# Fitting a minibinder to the protease Prp

Burying an oily surface is favorable, but burying a polar group without a partner is costly. This site on the ribosomal processing cysteine protease Prp, from Erysipelothrix sp., poses that problem: its largely helical surface mixes aliphatic and aromatic side chains with amides and charged groups.

Target sequence: MISVIFNKQDDKFVSMTVTGHANFDDLGEDVVCAGVSSIIFGALNGFDELAKDNFDIVVTENLITVNVLESVCISDKLLSFVHLQLKTVEQQYSDNIGITIMEV

Starting minibinder, 89 residues: HRHFRFSKEDLRAFIEKSKSFLENLLRAYHRHHHHHHHHHHHHHYFYAHGFDPADGRFVPVRIRLDPPAARLARRLLRATEEFLEELDQ

Computed backbone of the complex, before any changes:
Amino acid sequence: MISVIFNKQDDKFVSMTVTGHANFDDLGEDVVCAGVSSIIFGALNGFDELAKDNFDIVVTENLITVNVLESVCISDKLLSFVHLQLKTVEQQYSDNIGITIMEV
Amino acid sequence: HRHFRFSKEDLRAFIEKSKSFLENLLRAYHRHHHHHHHHHHHHHYFYAHGFDPADGRFVPVRIRLDPPAARLARRLLRATEEFLEELDQ
């Protein structure tokens, strides 16, 4: 199961934390894990290419954390897009991914 | 401290890449399930790159091309199109 926590401050996304990374395992779960991994890793690549000074990205064996360093409209919109995509996956595969928004 | 100047066009370009990925996945799905292998029981795959946090690099991954994957891709594509419309407002 993948767990994603978004933090909001002053009605803007300020962080995303992903735990329980999907390993690509056998057949029945591959599409969910591949879909989520493609969204998250596509977003991380986009953050690095387009907004690398706007985000602090930490990757460890069990944790991915993206922190917004400068809360501007484009940073919030980028995280909003990732949230929308992951929420769409959760609607179809709620047993495989959980998404939480927390006010901080 | 360094600021990147991001335009609405840069954000749109990133979202358009995500849209194109989903469109290509669906195109591959329809090619394999509509024209050739109605009687075959093996699985078809779409190959992409995902980030492997253990190695800190992008690695090849595969996405099984089956009806649940196509359903998810269509829903993601619709959500992406709606987001793009909101950006134009």

All structures here are computed, and every outcome is a prediction from scoring a modeled interface, not a measurement. Each variant is built on the best design so far, called the template, and compared with it. Substitutions are always in the binder, and target residues are identified as such.

## The N-terminal loop and helix 2

What does F6Y+R64V+L72N do to the starting design?

Prediction: The variant is inferior by the score. It adds a hydroxyl to the loop, removes a charge from strand 2 and makes helix 2 more polar. Neither design docks reliably, so contacts cannot explain the result.

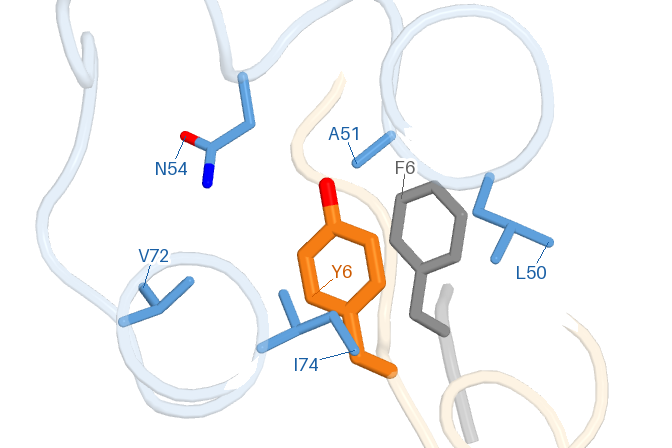
F6Y with target L50, A51, N54 and I74, showing the old side chain in gray, the new in orange and target residues in blue. Throughout, dashed lines are the polar contacts of just the one model drawn; a bond that most other predictions lack is treated as absent in the text.

How does F6L+G50N+L76F fare?

Prediction: Predicted affinity falls. The loop loses a ring, helix 2 gains one and strand 1 gives up a flexible glycine, but there is still no dependable complex to interpret.

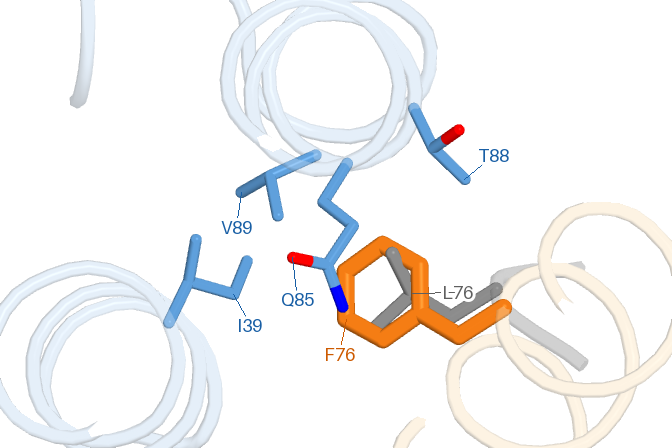
L76F with target I39, Q85, T88 and V89.

What follows from R62K+I63A+F83H?

Prediction: This variant is also inferior by the score. It keeps the charge at 62 while reducing hydrophobic surface on strand 2 and helix 2. Its placement remains uncertain, leaving the cause unknown.

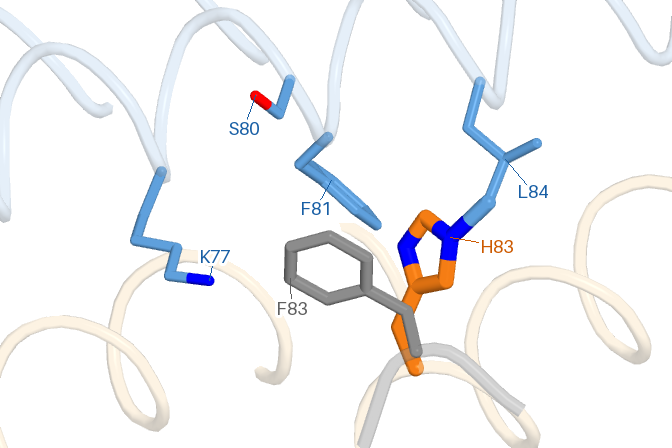
F83H with target K77, S80, F81 and L84.

What happens with F4G+F6L?

Prediction: Predicted affinity rises sharply, and this variant becomes the template. The binder now takes a well-defined position. In the loop, L6 nestles against target A51, I74 and L78, and its backbone hydrogen-bonds to target N54, while G4 only grazes target D53. Leucine plausibly suits this aliphatic patch, and glycine may give the loop room to settle. F6L also appears in an earlier, inferior variant, so it cannot take the credit alone.

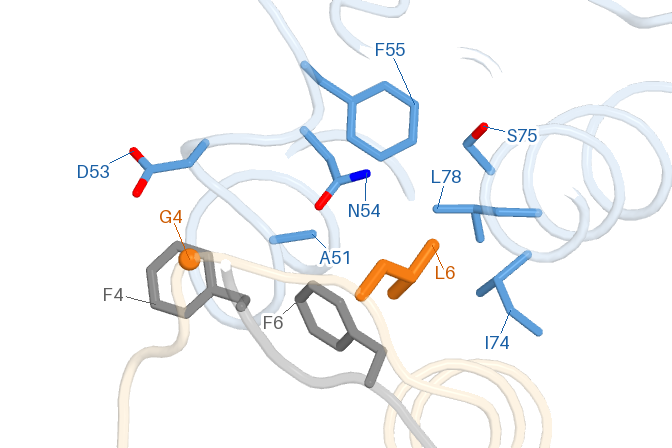
F4G+F6L with target A51, D53, N54, I74 and L78.

How does H3E+D10I compare?

Prediction: It is far inferior by the score. Loop residue H3 has no lasting contact, whereas E3 puts a negative charge near target D53, probably causing repulsion. In helix 1, D10 merely brushes target L50, and I10 packs against target L50 and I74. However, L6, L11 and L76 lose their respective contacts with target L78, I74 and V89, so the new packing may come at the expense of the old.

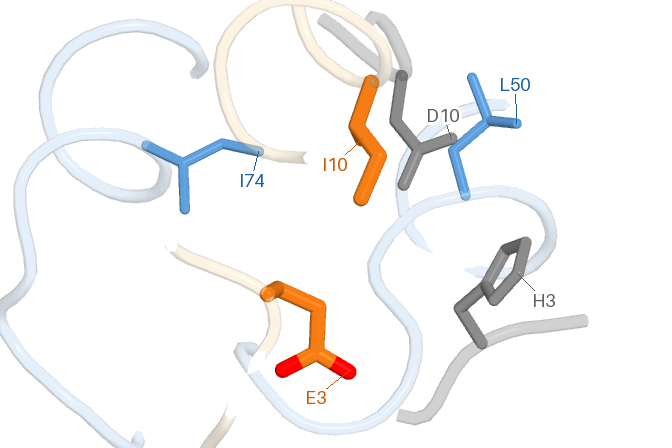
H3E+D10I with target L50 and I74.

## The helices and neighboring strands

What is the effect of F51L+L72Y?

Prediction: Predicted affinity falls steeply. In the template, F51 on strand 1 lies against target F41 and V59, and L72 on helix 2 meets target V89, Q92 and Y93. The variant no longer docks reliably. Lost aromatic packing at 51, crowding at 72 or both could be responsible.

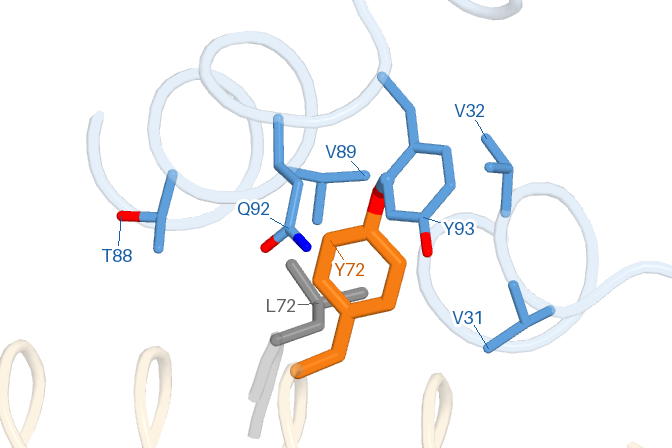
L72Y with target V31, V89, Q92 and Y93.

Where does H3R+A79I rank?

Prediction: It is inferior by the score. R3, like histidine, finds no steady partner. On helix 2, I79 retains alanine's contact with target L84 and adds target T88. Yet T80 loses its hydrogen bond to target Q85, and F83 leaves target S80 and L84. The branched side chain may prop this end of the helix away.

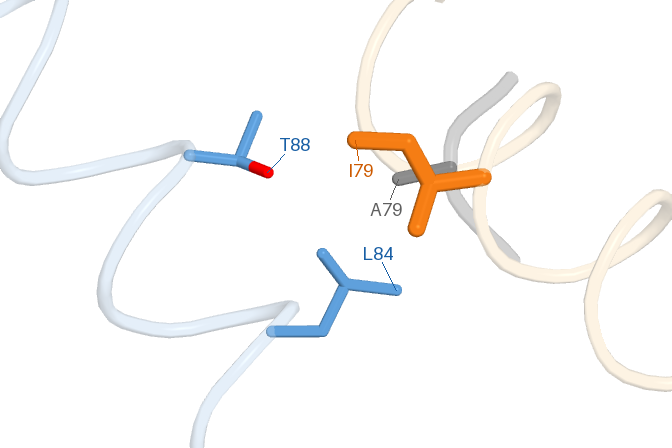
A79I with target L84 and T88.

What comes of R2K+A54V+I63V?

Prediction: Predicted affinity falls. Shortening I63 on strand 2 removes its packing with target A34, and A69 parts from target V31. In the loops, position 2 loses a faint contact with target E49 and position 54 gains one with target E61. New contacts from F51 to target I64 and from L72 to target Q92 apparently do not compensate.

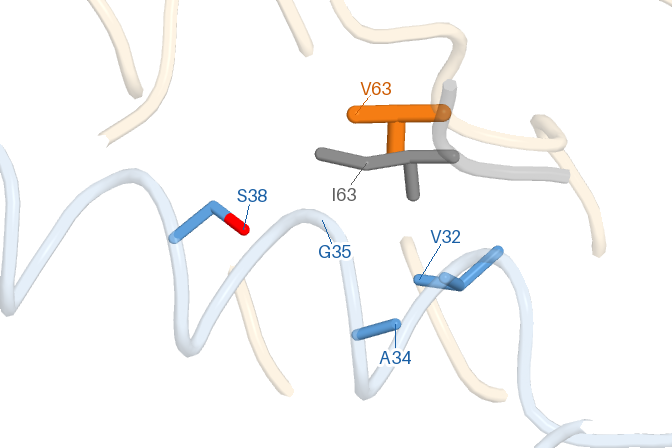
I63V with target V32, A34, G35 and S38.

How does the template respond to F14A+A54I?

Prediction: Predicted affinity falls sharply, and the binder's placement becomes uncertain. F14 on helix 1 sits among target A43, G46, L78 and F81, where small residues seem to leave room for a ring between larger hydrophobic neighbors. Alanine cannot fill that space. Since loop residue A54 has no stable contact, F14A is the likelier cause, though it is not tested alone.

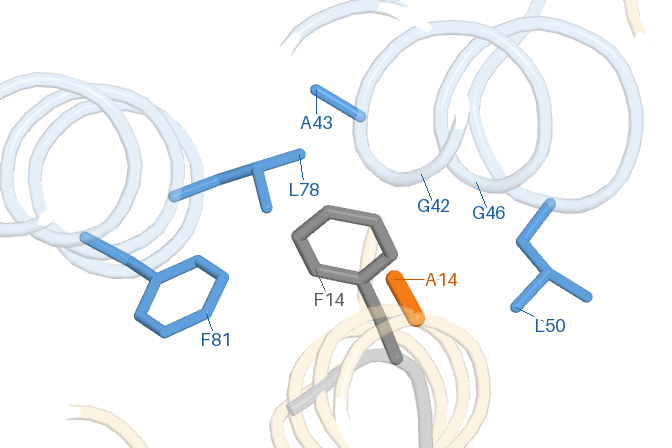
F14A with target A43, G46, L78 and F81.

What does K8E+D55T change?

Prediction: The variant is superior by the score and becomes the template. On helix 1, E8 rests against target I74, which K8 only skims. Loop position 55 remains without a steady partner. Elsewhere, F51 gains a backbone hydrogen bond to target S37 and packing with target I64, and R71 reaches target Q92, while L76 leaves target I39. No new salt bridge appears, so the role of the charge changes is unclear.

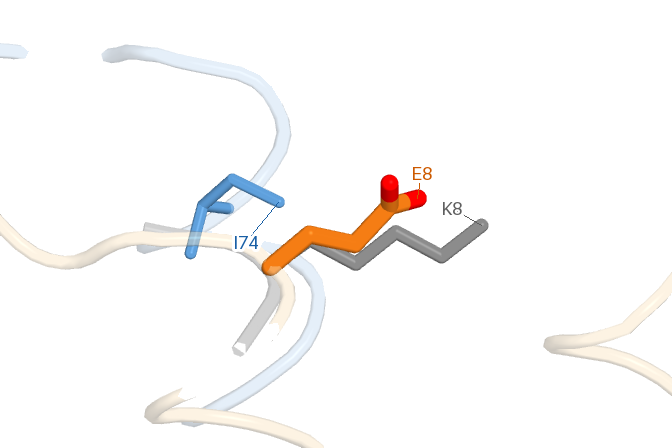
K8E with target I74.

## The strands and the rim of the site

What is the outcome of L22F+G50R+D52E?

Prediction: Predicted affinity rises, and all three substitutions carry forward. On helix 1, L22 scarcely reaches target Q85, whereas F22 covers target G35 and I39. On strand 1, R50 replaces glycine's glancing contacts with a salt bridge to target D25 and packing against target C33. E52 loses aspartate's faint contact with target F24. The binder also shifts, bringing F21 onto target A34 and G35 and taking F51 off target L44 and V59. The charge pair and the added aromatic coverage may both contribute.

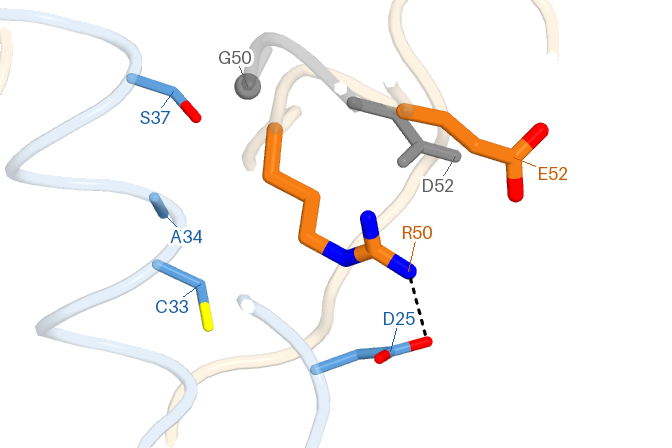
G50R+D52E with target D25, C33, A34 and S37, the old binder superimposed on the new pose.

How does S7T+A13K+R64L perform?

Prediction: It is inferior by the score. None of the replaced residues has a steady contact, and their replacements add little: T7 grazes target I74, K13 finds no partner, and nonpolar L64 brushes the acidic target E29. S18 gains a hydrogen bond to target Q85, among other new contacts, but F21, R50 and P53 lose packing with target G35, C33 and A22, respectively. The cost may therefore be indirect.

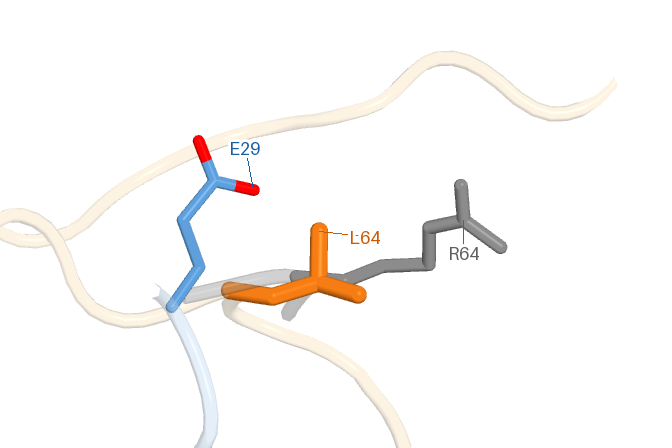
R64L with target E29.

What results from I15V+F58Y+A69M?

Prediction: Predicted affinity rises, giving a new template. V15 preserves isoleucine's contact with target F81. On strand 2, position 58 moves from target F41 to target N45 and D48 and hydrogen-bonds to the latter, a polar setting that plausibly suits tyrosine. On helix 2, M69 keeps target V31 and extends over target A34 and G35, whose small size may accommodate a long side chain. As the binder shifts, F21 and F22 give up contacts there, while L6 adds packing with target N54 and S75.

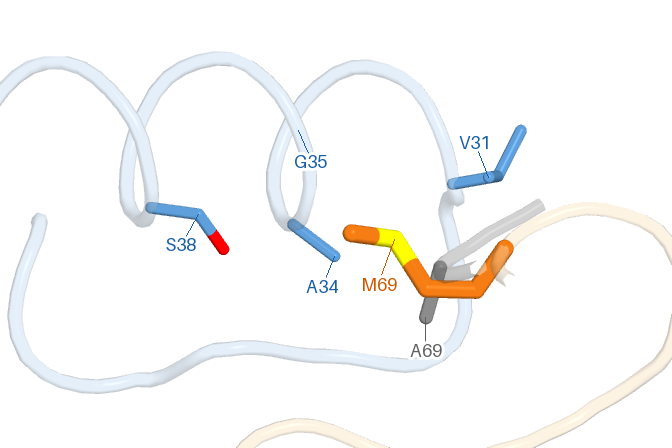
A69M with target V31, A34, G35 and S38, the old binder superimposed on the new pose.

What about R12E+F22L+R64P?

Prediction: Predicted affinity is essentially unchanged, and the template stays. Position 12 has no lasting contact with either charge. L22 trades phenylalanine's packing against target S38 for a light touch on target Q85. P64 exchanges arginine's hydrogen bond to the backbone of target E29 for packing with target L27. F14 also loses target V82, and S18 its bond to target Q85. These changes may cancel, or each may matter little.

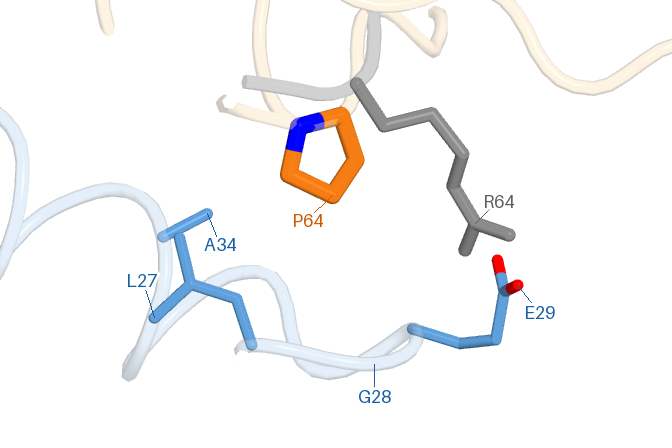
R64P with target L27, G28, E29 and A34.

## Around the target's aromatic residues

How does L6F+P68A+F83L turn out?

Prediction: The variant is inferior by the score. L6 fits among target A51, N54, I74, S75 and L78, but F6 holds none of them, suggesting that the ring fits poorly. On helix 2, A68 keeps proline's contact with target V31. L83 retains target F81, but both it and A79 lose target L84, so the loop may not be solely responsible.

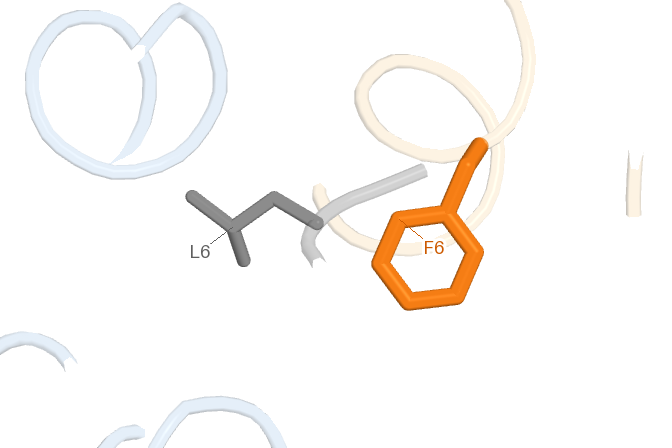
L6F with the old binder superimposed on the new pose and no target residue near enough to draw.

What does S18A+V61Y bring?

Prediction: Predicted affinity rises, and both substitutions are kept. On strand 2, Y61 maintains valine's contact with target F41 and also reaches target L27. On helix 1, A18 stays against target F81 but gives up serine's hydrogen bond to target Q85. F51 moves from target L44 to target N45. Broader nonpolar coverage may outweigh the lost bond, although the two substitutions are not separated.

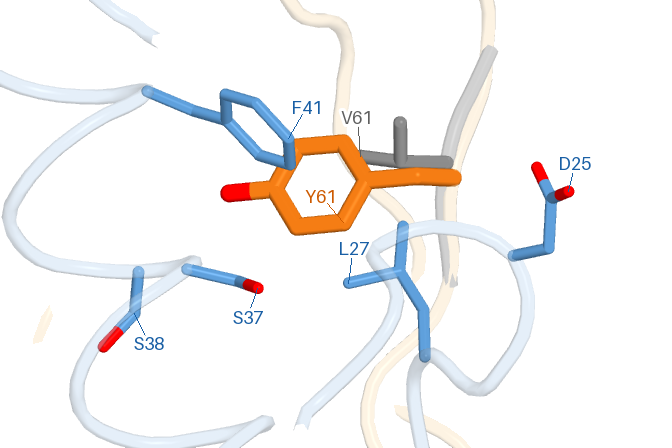
V61Y with target D25, L27, S38 and F41.

## The whole interface

The best design carries F4G+F6L+K8E+I15V+S18A+L22F+G50R+D52E+D55T+F58Y+V61Y+A69M. It is far superior to the start by the score, and its interface is modeled with confidence.

Final sequence: HRHGRLSEEDLRAFVEKAKSFFENLLRAYHRHHHHHHHHHHHHHYFYAHRFEPATGRYVPYRIRLDPPMARLARRLLRATEEFLEELDQ

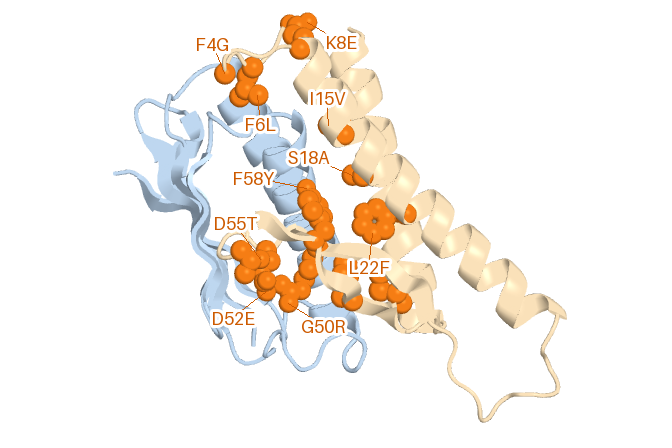
The final complex, with the target in pale blue, the binder in pale orange and side chains that differ from the start as orange spheres.

The predictions favor hydrophobic side chains sized to their surroundings, though grouped substitutions make each preference an inference. Leucine at binder position 6 fits beside target I74 and L78, and phenylalanine at 14 fills the space around target A43, G46 and F81. Along helix 2, the favored pattern is a long M69 over target A34 and G35, leucines at 72 and 76 against target V89 and I39, and a small A79 with an aromatic F83 at target L84.

On the strands, the models favor aromatic residues: F51 and a hydrogen-bonding Y58 beside target N45 and D48, and Y61 across target L27 and F41. Positive K17 and R64 pair with target E49 and E29, respectively. R50 ends up against target F41, so its earlier salt bridge does not appear essential.

The predictions argue against an acid near target D53, a ring at binder position 6 or 72, extra bulk at 79, and smaller side chains at 14 or 51. They favor added contact mainly where the packing of the loop and helices survives it.